# Substitutions in a Nanobody Loop Facing a Thiamine Biosynthesis Protein

The target is the thiamine biosynthesis protein from Thalassionema, possibly one domain of it.

Target sequence: MNKTFSLNGKKFLIKKNVTLKEIINYFDYQKTLSIVEYNNLISNSDKWQNIEINLNDKIEIISIVGGG

Starting nanobody, the first baseline, numbered sequentially along the chain: QVQLQESGGGLVQAGGSLRLSCAASGTIYSDDLMGWYRQAPGKERELVASISSGGSTDYADSVKGRFTISRDNAKNTVYLQMNSLKPEDTAVYYCAVERPTSGDIELILVYWGQGTQVTVSS

Every structure and every binding outcome described here is a computed prediction, not a laboratory measurement.

**Design 1.** The substitutions are p.Ser102Leu and p.Leu109Ala, both in CDR3, the nanobody's third variable loop. In the baseline, Ser102 hydrogen-bonds through its backbone to the target's Tyr26, while Leu109 lies against the target's Lys10 and Phe12. The design scores far below the baseline, which stays in place. The variant's pose is too uncertain to read contacts from. Alanine is much smaller than leucine, so lost contact with Lys10 and Phe12 may contribute.

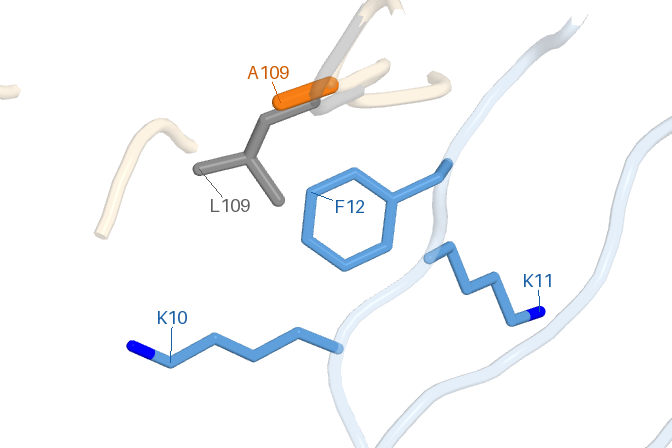
p.Leu109Ala beside the target's Lys10, Lys11 and Phe12, with the old side chain in gray, the new one in orange and the target's residues in blue. In every panel, a dashed line is a polar contact in that particular model; some don't hold up in repeat predictions, and the text doesn't count them.

**Design 2.** Three CDR3 substitutions come together: p.Ile105Lys, p.Glu106Met and p.Leu109Trp. Ile105 packs against the target's helix at Glu22, Ile23 and Tyr26. Glu106 only grazes the target's Leu13 and Ile14, and Leu109 covers Lys10 and Phe12. The design is predicted to bind far worse, so the baseline is kept. No reliable new contacts can be described. One plausible cost is placing lysine's charge against Ile23 and Tyr26, even with the acidic Glu22 nearby.

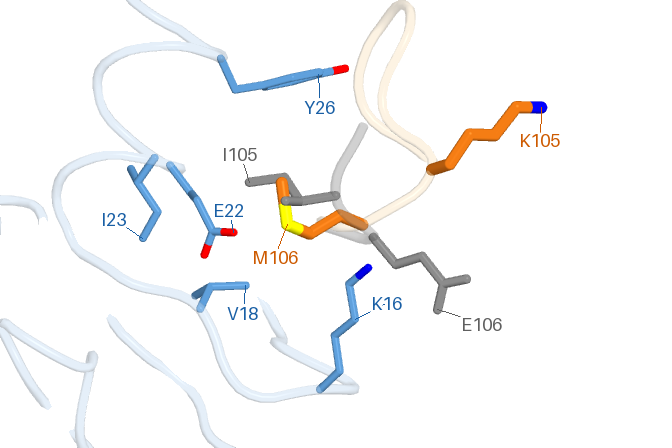
p.Ile105Lys and p.Glu106Met near the target's Lys16, Val18, Glu22, Ile23 and Tyr26.

**Design 3.** Here p.Gly103Asp and p.Glu106Asp change two CDR3 residues with only slight target contact: Gly103 near Tyr26, and Glu106 near Leu13 and Ile14. Predicted binding is essentially unchanged, and the baseline is not replaced. Asp103 makes no lasting contact; Asp106 brushes Leu13, Ile14, Lys15 and Lys16. Elsewhere, the nanobody's Asp104 gains a backbone hydrogen bond to the target's Lys16, but Ile105 gives up Ile23 for Val18. Residue 106 keeps its negative charge, which may help explain the small effect.

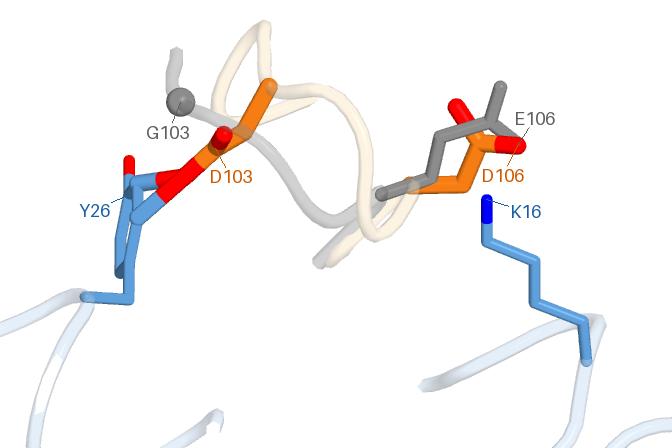
p.Gly103Asp and p.Glu106Asp near the target's Lys16 and Tyr26.

**Design 4.** The pair is p.Ser102Asp and p.Leu107Phe. Ser102 supplies the backbone hydrogen bond to the target's Tyr26. Leu107, further along CDR3, sits among the target's Phe5, Ile23, Tyr26 and Phe27, a greasy patch shared by a strand and the helix. The modelled interaction gets weaker, and the baseline carries on. The new arrangement cannot be resolved with confidence. Phenylalanine is hydrophobic like leucine but bulkier, so crowding is a possible reason; Asp102 may equally be responsible.

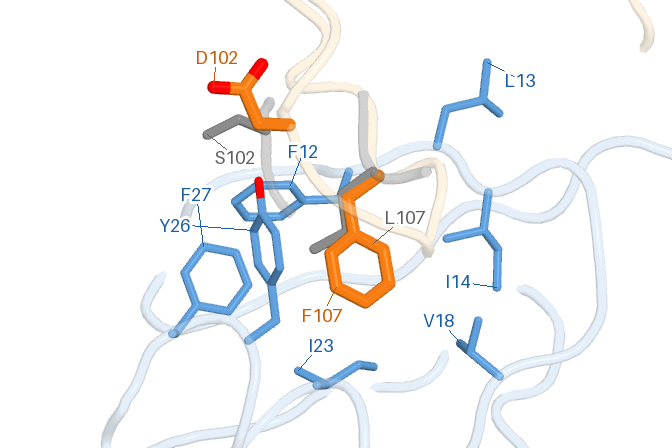
p.Ser102Asp and p.Leu107Phe among the target's Phe12, Leu13, Ile14, Val18, Ile23, Tyr26 and Phe27.

**Design 5.** Two CDR3 leucines change, through p.Leu107His and p.Leu109Ile. Leu107 fills the patch formed by the target's Phe5, Ile23, Tyr26 and Phe27; Leu109 rests on Lys10 and Phe12. This combination is predicted to impair binding severely, leaving the baseline as it was. Its contacts remain undefined. Histidine is more polar than leucine and probably suits those hydrophobic neighbours poorly, though the share owed to Ile109 is unknown.

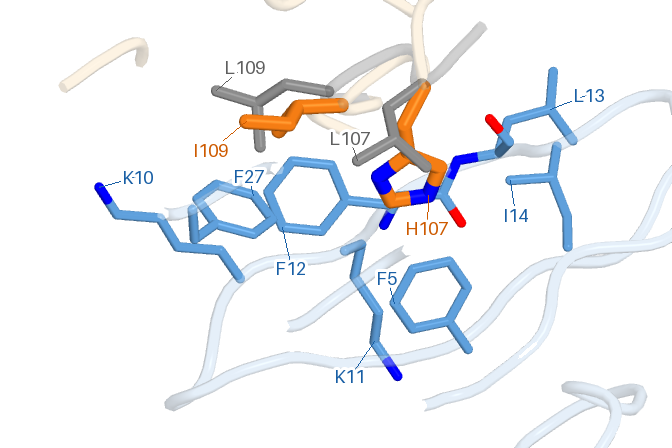
p.Leu107His and p.Leu109Ile, laid onto the earlier design's pose, with the target's Phe5, Lys10, Lys11, Phe12, Leu13, Ile14 and Phe27.

**Design 6.** The substitutions are p.Ile105Phe, p.Ile108Met and p.Val110Lys. Ile105 packs on the target's Glu22, Ile23 and Tyr26. Ile108 and Val110 both touch Leu13, and their backbones pair with those of the target's Leu13 and Lys11, respectively. The design falls far below the baseline, which remains the reference. The model does not settle on an interface. Lys110 brings a positive charge close to the target's own Lys11, so repulsion is a reasonable suspicion.

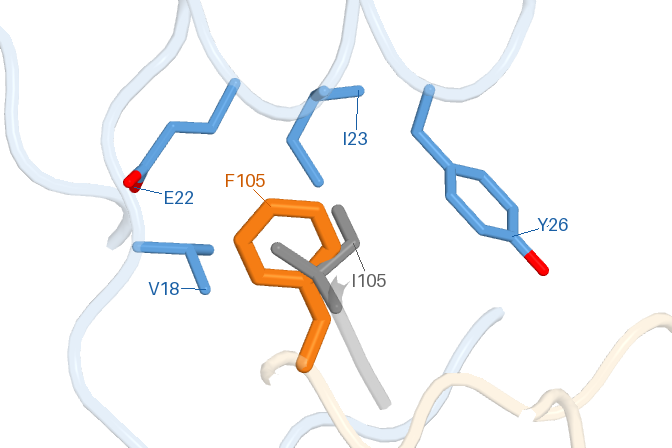
p.Ile105Phe facing the target's Val18, Glu22, Ile23 and Tyr26.

**Design 7.** This design combines p.Thr101Val, p.Glu106Tyr and p.Ile108Val. Thr101 hydrogen-bonds to and packs on the target's Tyr26, Glu106 has minimal contact, and Ile108 pairs with and packs on Leu13. Predicted binding is about the same, so none of the three is carried forward. Val101 moves to Phe12 and Phe27; Tyr106 pairs with Lys15 through its backbone and covers Lys15 and Lys16; Val108 keeps the old contacts. The hydrogen bonds to Tyr26 from residues 101 and 102 disappear, which may offset the gains.

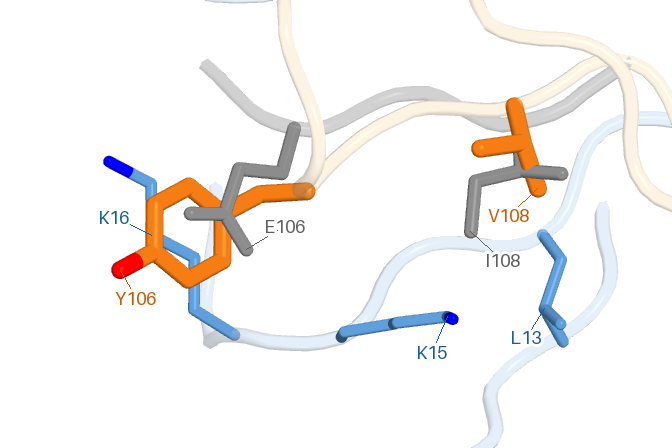
p.Glu106Tyr and p.Ile108Val beside the target's Leu13, Lys15 and Lys16.

**Design 8.** Now p.Asp104Met joins p.Leu107Trp. Asp104 has only passing contact with the target's Lys16, whereas Leu107 is surrounded by Phe5, Ile23, Tyr26 and Phe27. The design is predicted to bind worse, and the baseline stands. The replacement residues have no dependable placement. Tryptophan is far larger than leucine and may not fit the same space, but the loss of Asp104's negative charge near Lys16 cannot be ruled out.

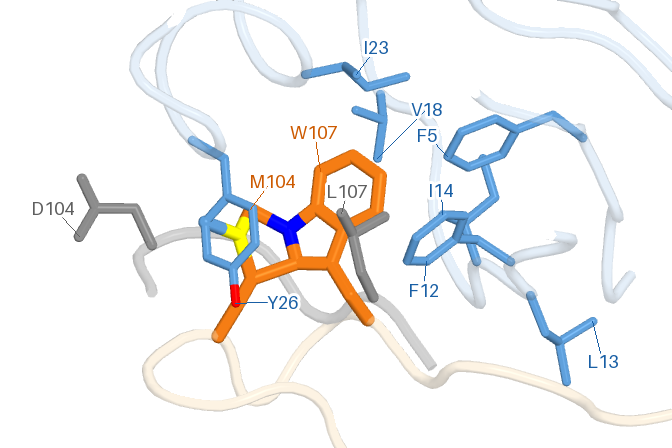
p.Asp104Met and p.Leu107Trp near the target's Phe5, Phe12, Leu13, Ile14, Val18, Ile23 and Tyr26.

**Design 9.** The set is p.Thr101Ser, p.Ile105Tyr and p.Leu107Tyr. Thr101 hydrogen-bonds to the target's Tyr26. Ile105 packs on Glu22, Ile23 and Tyr26, and Leu107 on Phe5, Ile23, Tyr26 and Phe27. The modelled interaction becomes far weaker, so these residues revert to the baseline's. The resulting contacts are unclear. Two tyrosines add both bulk and polar hydroxyl groups where aliphatic side chains sat, a likely but unproven source of trouble.

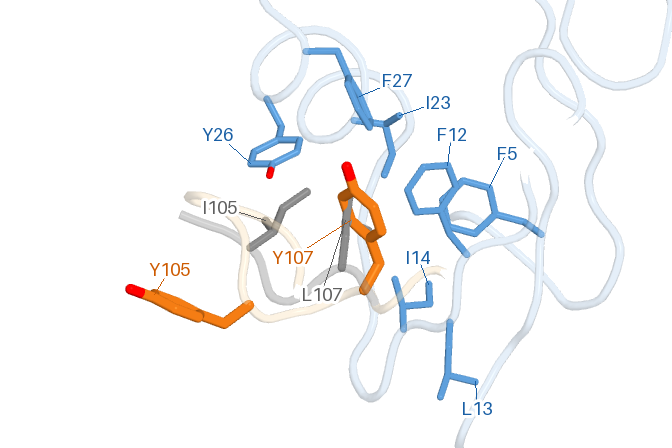
p.Ile105Tyr and p.Leu107Tyr, laid onto the earlier design's pose, with the target's Phe5, Phe12, Leu13, Ile14, Ile23, Tyr26 and Phe27.

**Design 10.** Both p.Ile108Tyr and p.Val110Ile fall where CDR3 runs alongside a target strand. Ile108 and Val110 pack on the target's Leu13 and form backbone hydrogen bonds with Leu13 and Lys11. Predicted binding is improved, and both substitutions enter the new baseline. The backbone pairing survives. Tyr108 also reaches Lys15, and Ile110 adds Lys11 and Phe12. Elsewhere, the nanobody's Glu98 gains a salt bridge with Lys15, and its Tyr37 a hydrogen bond to Asn2. The larger side chains probably help by covering more of the strand.

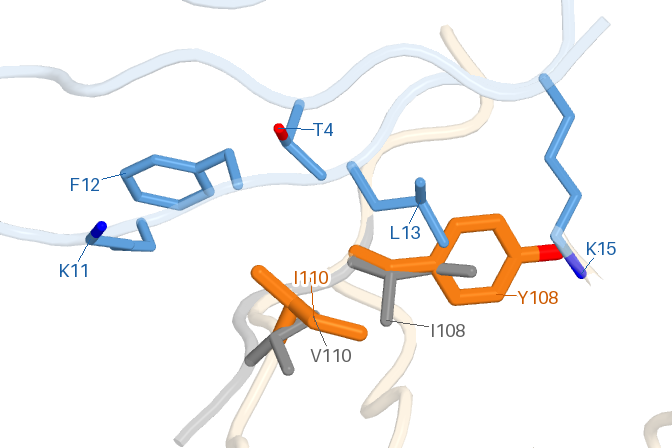
p.Ile108Tyr and p.Val110Ile along the target's Thr4, Lys11, Phe12, Leu13 and Lys15.

**Design 11.** The substitutions are p.Glu98Ile and p.Leu107Phe. Glu98, at the start of CDR3, packs on the target's Leu13 and forms a salt bridge with Lys15. Leu107 now contacts Phe5, Phe12, Tyr26 and Phe27. The design scores far below the baseline, which is retained. Its new contacts cannot be trusted. Isoleucine has no charge with which to answer Lys15, so losing the salt bridge is one probable cost, alongside any effect of Phe107.

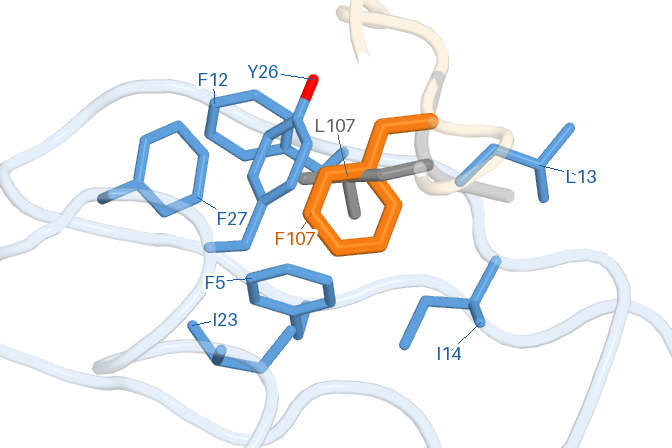
p.Leu107Phe among the target's Phe5, Phe12, Leu13, Ile14, Ile23, Tyr26 and Phe27.

**Design 12.** This time p.Thr101Phe accompanies p.Asp104Ile. Thr101 hydrogen-bonds to and packs on the target's Tyr26; Asp104 has no lasting contact in this baseline. The predictions show no real change, and the baseline continues without either substitution. Phe101 spreads over Phe12, Tyr26 and Phe27, while Ile104 barely meets Tyr26. The hydrogen bonds from residues 101 and 102 are lost, as is Leu107's contact with Tyr26. Added aromatic contact may simply balance those losses.

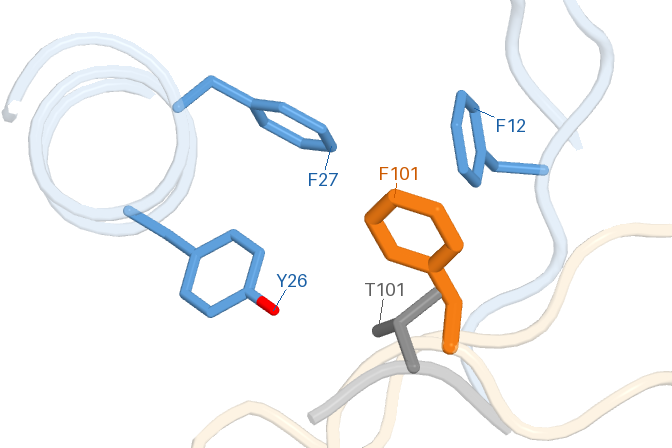
p.Thr101Phe beside the target's Phe12, Tyr26 and Phe27.

**Design 13.** Three substitutions are combined: p.Ser102Leu, p.Leu107Phe and p.Tyr108Leu. Ser102 has its backbone bond to the target's Tyr26, Leu107 occupies the hydrophobic patch, and Tyr108 pairs with Leu13 and packs on Leu13 and Lys15. Binding is predicted to be far worse, and the baseline holds. Yet Leu102 packs on Tyr26, and Phe107 touches more residues than before, adding Ile14 and Ile23. Leu108 keeps its pairing but loses Lys15. These contacts do not explain so large a drop.

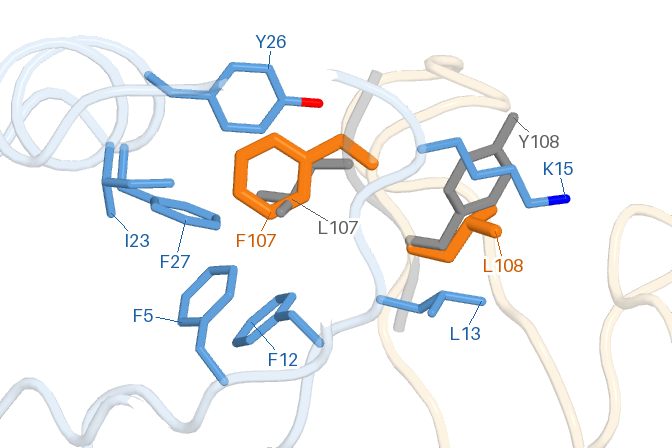
p.Leu107Phe and p.Tyr108Leu near the target's Phe5, Phe12, Leu13, Lys15, Ile23, Tyr26 and Phe27.

**Design 14.** Tryptophan is introduced twice, by p.Thr101Trp and p.Ile110Trp. Thr101 holds the target's Tyr26 by a hydrogen bond and packing, and Ile110 pairs with Lys11 while covering Lys11, Phe12 and Leu13. The design is predicted to bind far worse, so the baseline is unaltered. No firm interface emerges. Tryptophan is much bulkier than either original residue, and poor fit at one or both sites is a fair inference.

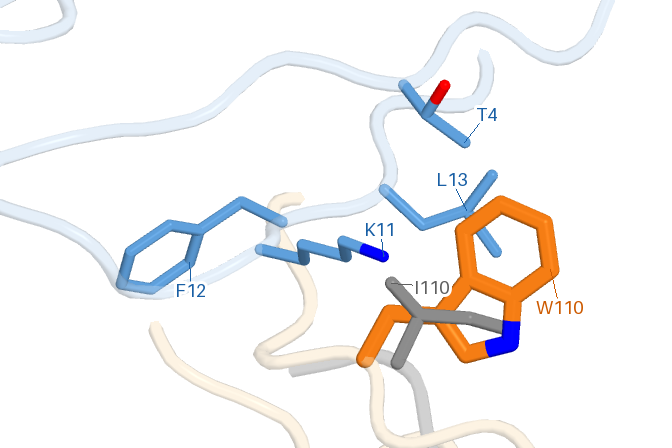
p.Ile110Trp against the target's Thr4, Lys11, Phe12 and Leu13.

**Design 15.** The pair is p.Ile105Leu and p.Leu109Gln. Ile105 packs on the target's Glu22, Ile23 and Tyr26; Leu109 lies on Lys10 and Phe12. The modelled interaction gets stronger, and both substitutions join the baseline. Leu105 exchanges Ile23 for Val18 and keeps Glu22 and Tyr26. Gln109 retains Phe12 but leaves Lys10. Thr101 and Asp104 now make backbone hydrogen bonds to Tyr26 and Lys16, though Tyr37 loses its bond to Asn2. Leucine preserves the hydrophobic character at 105, which may help; the pair's effects cannot be separated.

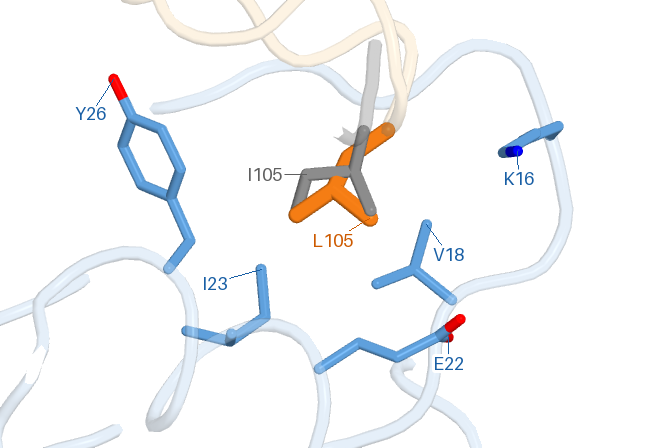
p.Ile105Leu facing the target's Lys16, Val18, Glu22, Ile23 and Tyr26.

**Design 16.** The substitutions p.Ser102Gln, p.Leu105Gly and p.Ile110Ser are made together. Ser102 packs on the target's Tyr26, Leu105 on Val18, Glu22 and Tyr26, and Ile110 on Lys11, Phe12 and Leu13. The design drops far below the baseline, which is preserved. Gln102 bonds to Tyr26 through its backbone, Gly105 makes no steady contact, and Ser110 keeps only its backbone pairing with Lys11. Losing two hydrophobic side chains is the likeliest explanation.

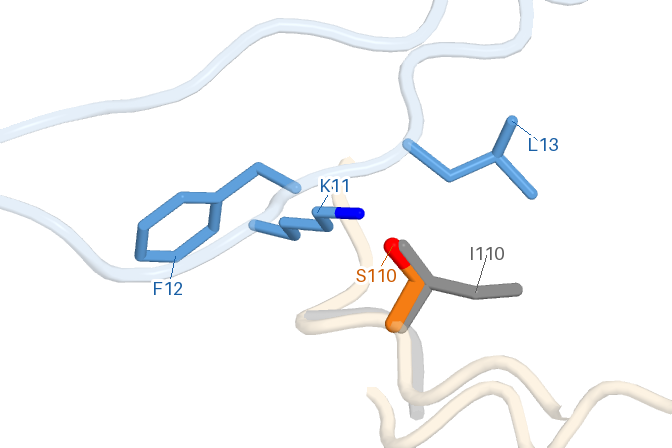
p.Ile110Ser beside the target's Lys11, Phe12 and Leu13.

**Design 17.** Here p.Thr101Asn is paired with p.Leu107Gly. Thr101 packs on the target's Tyr26 and bonds to it through its backbone, while Leu107 contacts Phe5, Phe12, Ile14 and Phe27. Binding is predicted to be greatly impaired, and the baseline remains. The variant's contacts stay unresolved. Glycine has no side chain to fill the hydrophobic patch, which probably matters, although Asn101 is not tested separately.

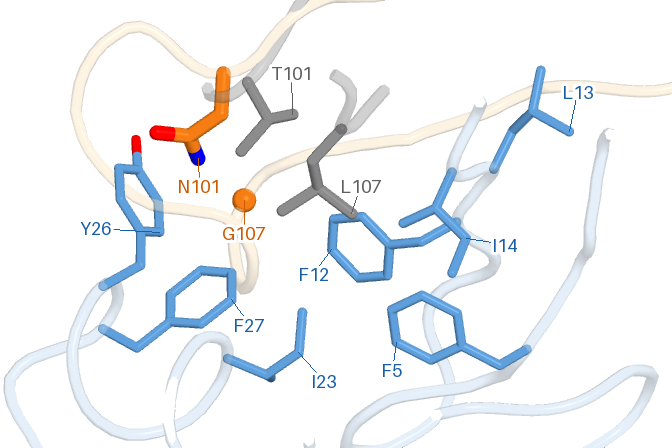
p.Thr101Asn and p.Leu107Gly, laid onto the earlier design's pose, with the target's Phe5, Phe12, Leu13, Ile14, Ile23, Tyr26 and Phe27.

**Design 18.** The final three substitutions are p.Asp58Asn in CDR2, and p.Asp104Glu and p.Glu106Gln in CDR3. Asp58 has no steady target contact. Asp104 bonds to the target's Lys16 through its backbone; Glu106 pairs with Lys15 and packs on Lys16. The design is predicted to bind better than the baseline, and all three are adopted. Every listed contact at these positions is unchanged, so the contacts do not explain the gain or show which substitution matters.

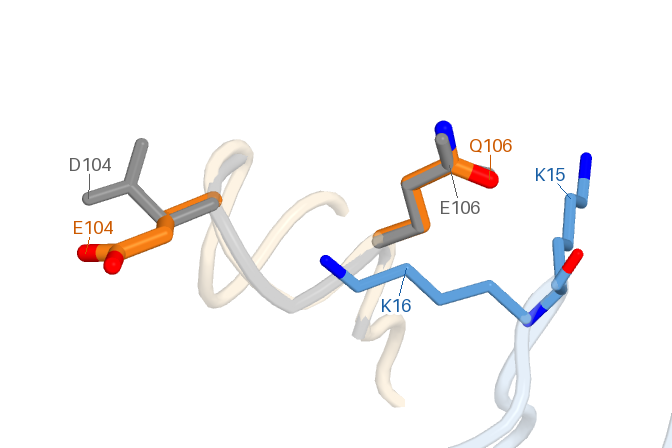
p.Asp104Glu and p.Glu106Gln near the target's Lys15 and Lys16.

Design 18 is the best overall, with predicted binding far better than the starting nanobody's. It carries p.Asp58Asn, p.Asp104Glu, p.Ile105Leu, p.Glu106Gln, p.Ile108Tyr, p.Leu109Gln and p.Val110Ile.

Final nanobody sequence: QVQLQESGGGLVQAGGSLRLSCAASGTIYSDDLMGWYRQAPGKERELVASISSGGSTNYADSVKGRFTISRDNAKNTVYLQMNSLKPEDTAVYYCAVERPTSGELQLYQIYWGQGTQVTVSS

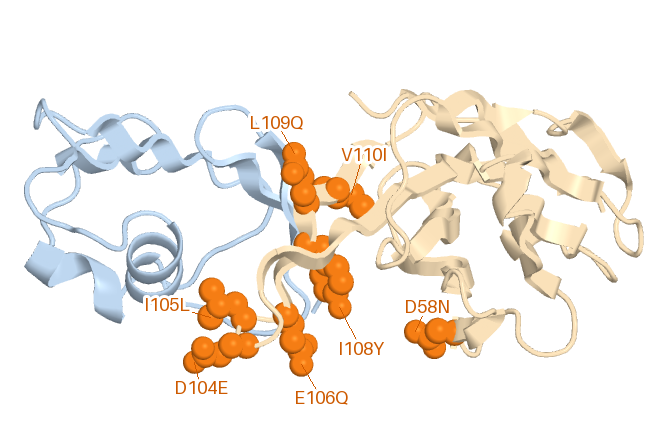
The whole final complex, with the target in pale blue, the nanobody in pale orange and the side chains that differ from the start as orange spheres.

## What this target wants from a binder

The predictions favor a CDR3 that lies along the target's strand and fills the hydrophobic patch beside its helix. Leucine at 107 is the safest choice: every design replacing it, whether with phenylalanine, tyrosine, tryptophan, histidine or glycine, is predicted to bind worse, though always alongside other substitutions. At 105, leucine or isoleucine is favored over lysine, glycine or a large aromatic residue.

Along the strand, tyrosine at 108 and isoleucine at 110 are favored as a pair. Position 110 calls for a medium-sized hydrophobic side chain; designs with lysine, serine or tryptophan there all fare far worse. Glutamine at 109 is acceptable beside Leu105, while designs with alanine, isoleucine or tryptophan there do badly, without isolating the cause.

Near the target's Lys15 and Lys16, keeping Glu98 is prudent because of its salt bridge. Positions 104 and 106 look more tolerant, and Glu104 with Gln106 belongs to the best design. Thr101 and Ser102 meet Tyr26; valine or phenylalanine at 101 brings no predicted gain, and no replacement tried at 102 appears in an improved design. The main things to avoid are a positive charge beside Lys11, polar or missing side chains in the hydrophobic patch, and excess bulk at 107 or 110.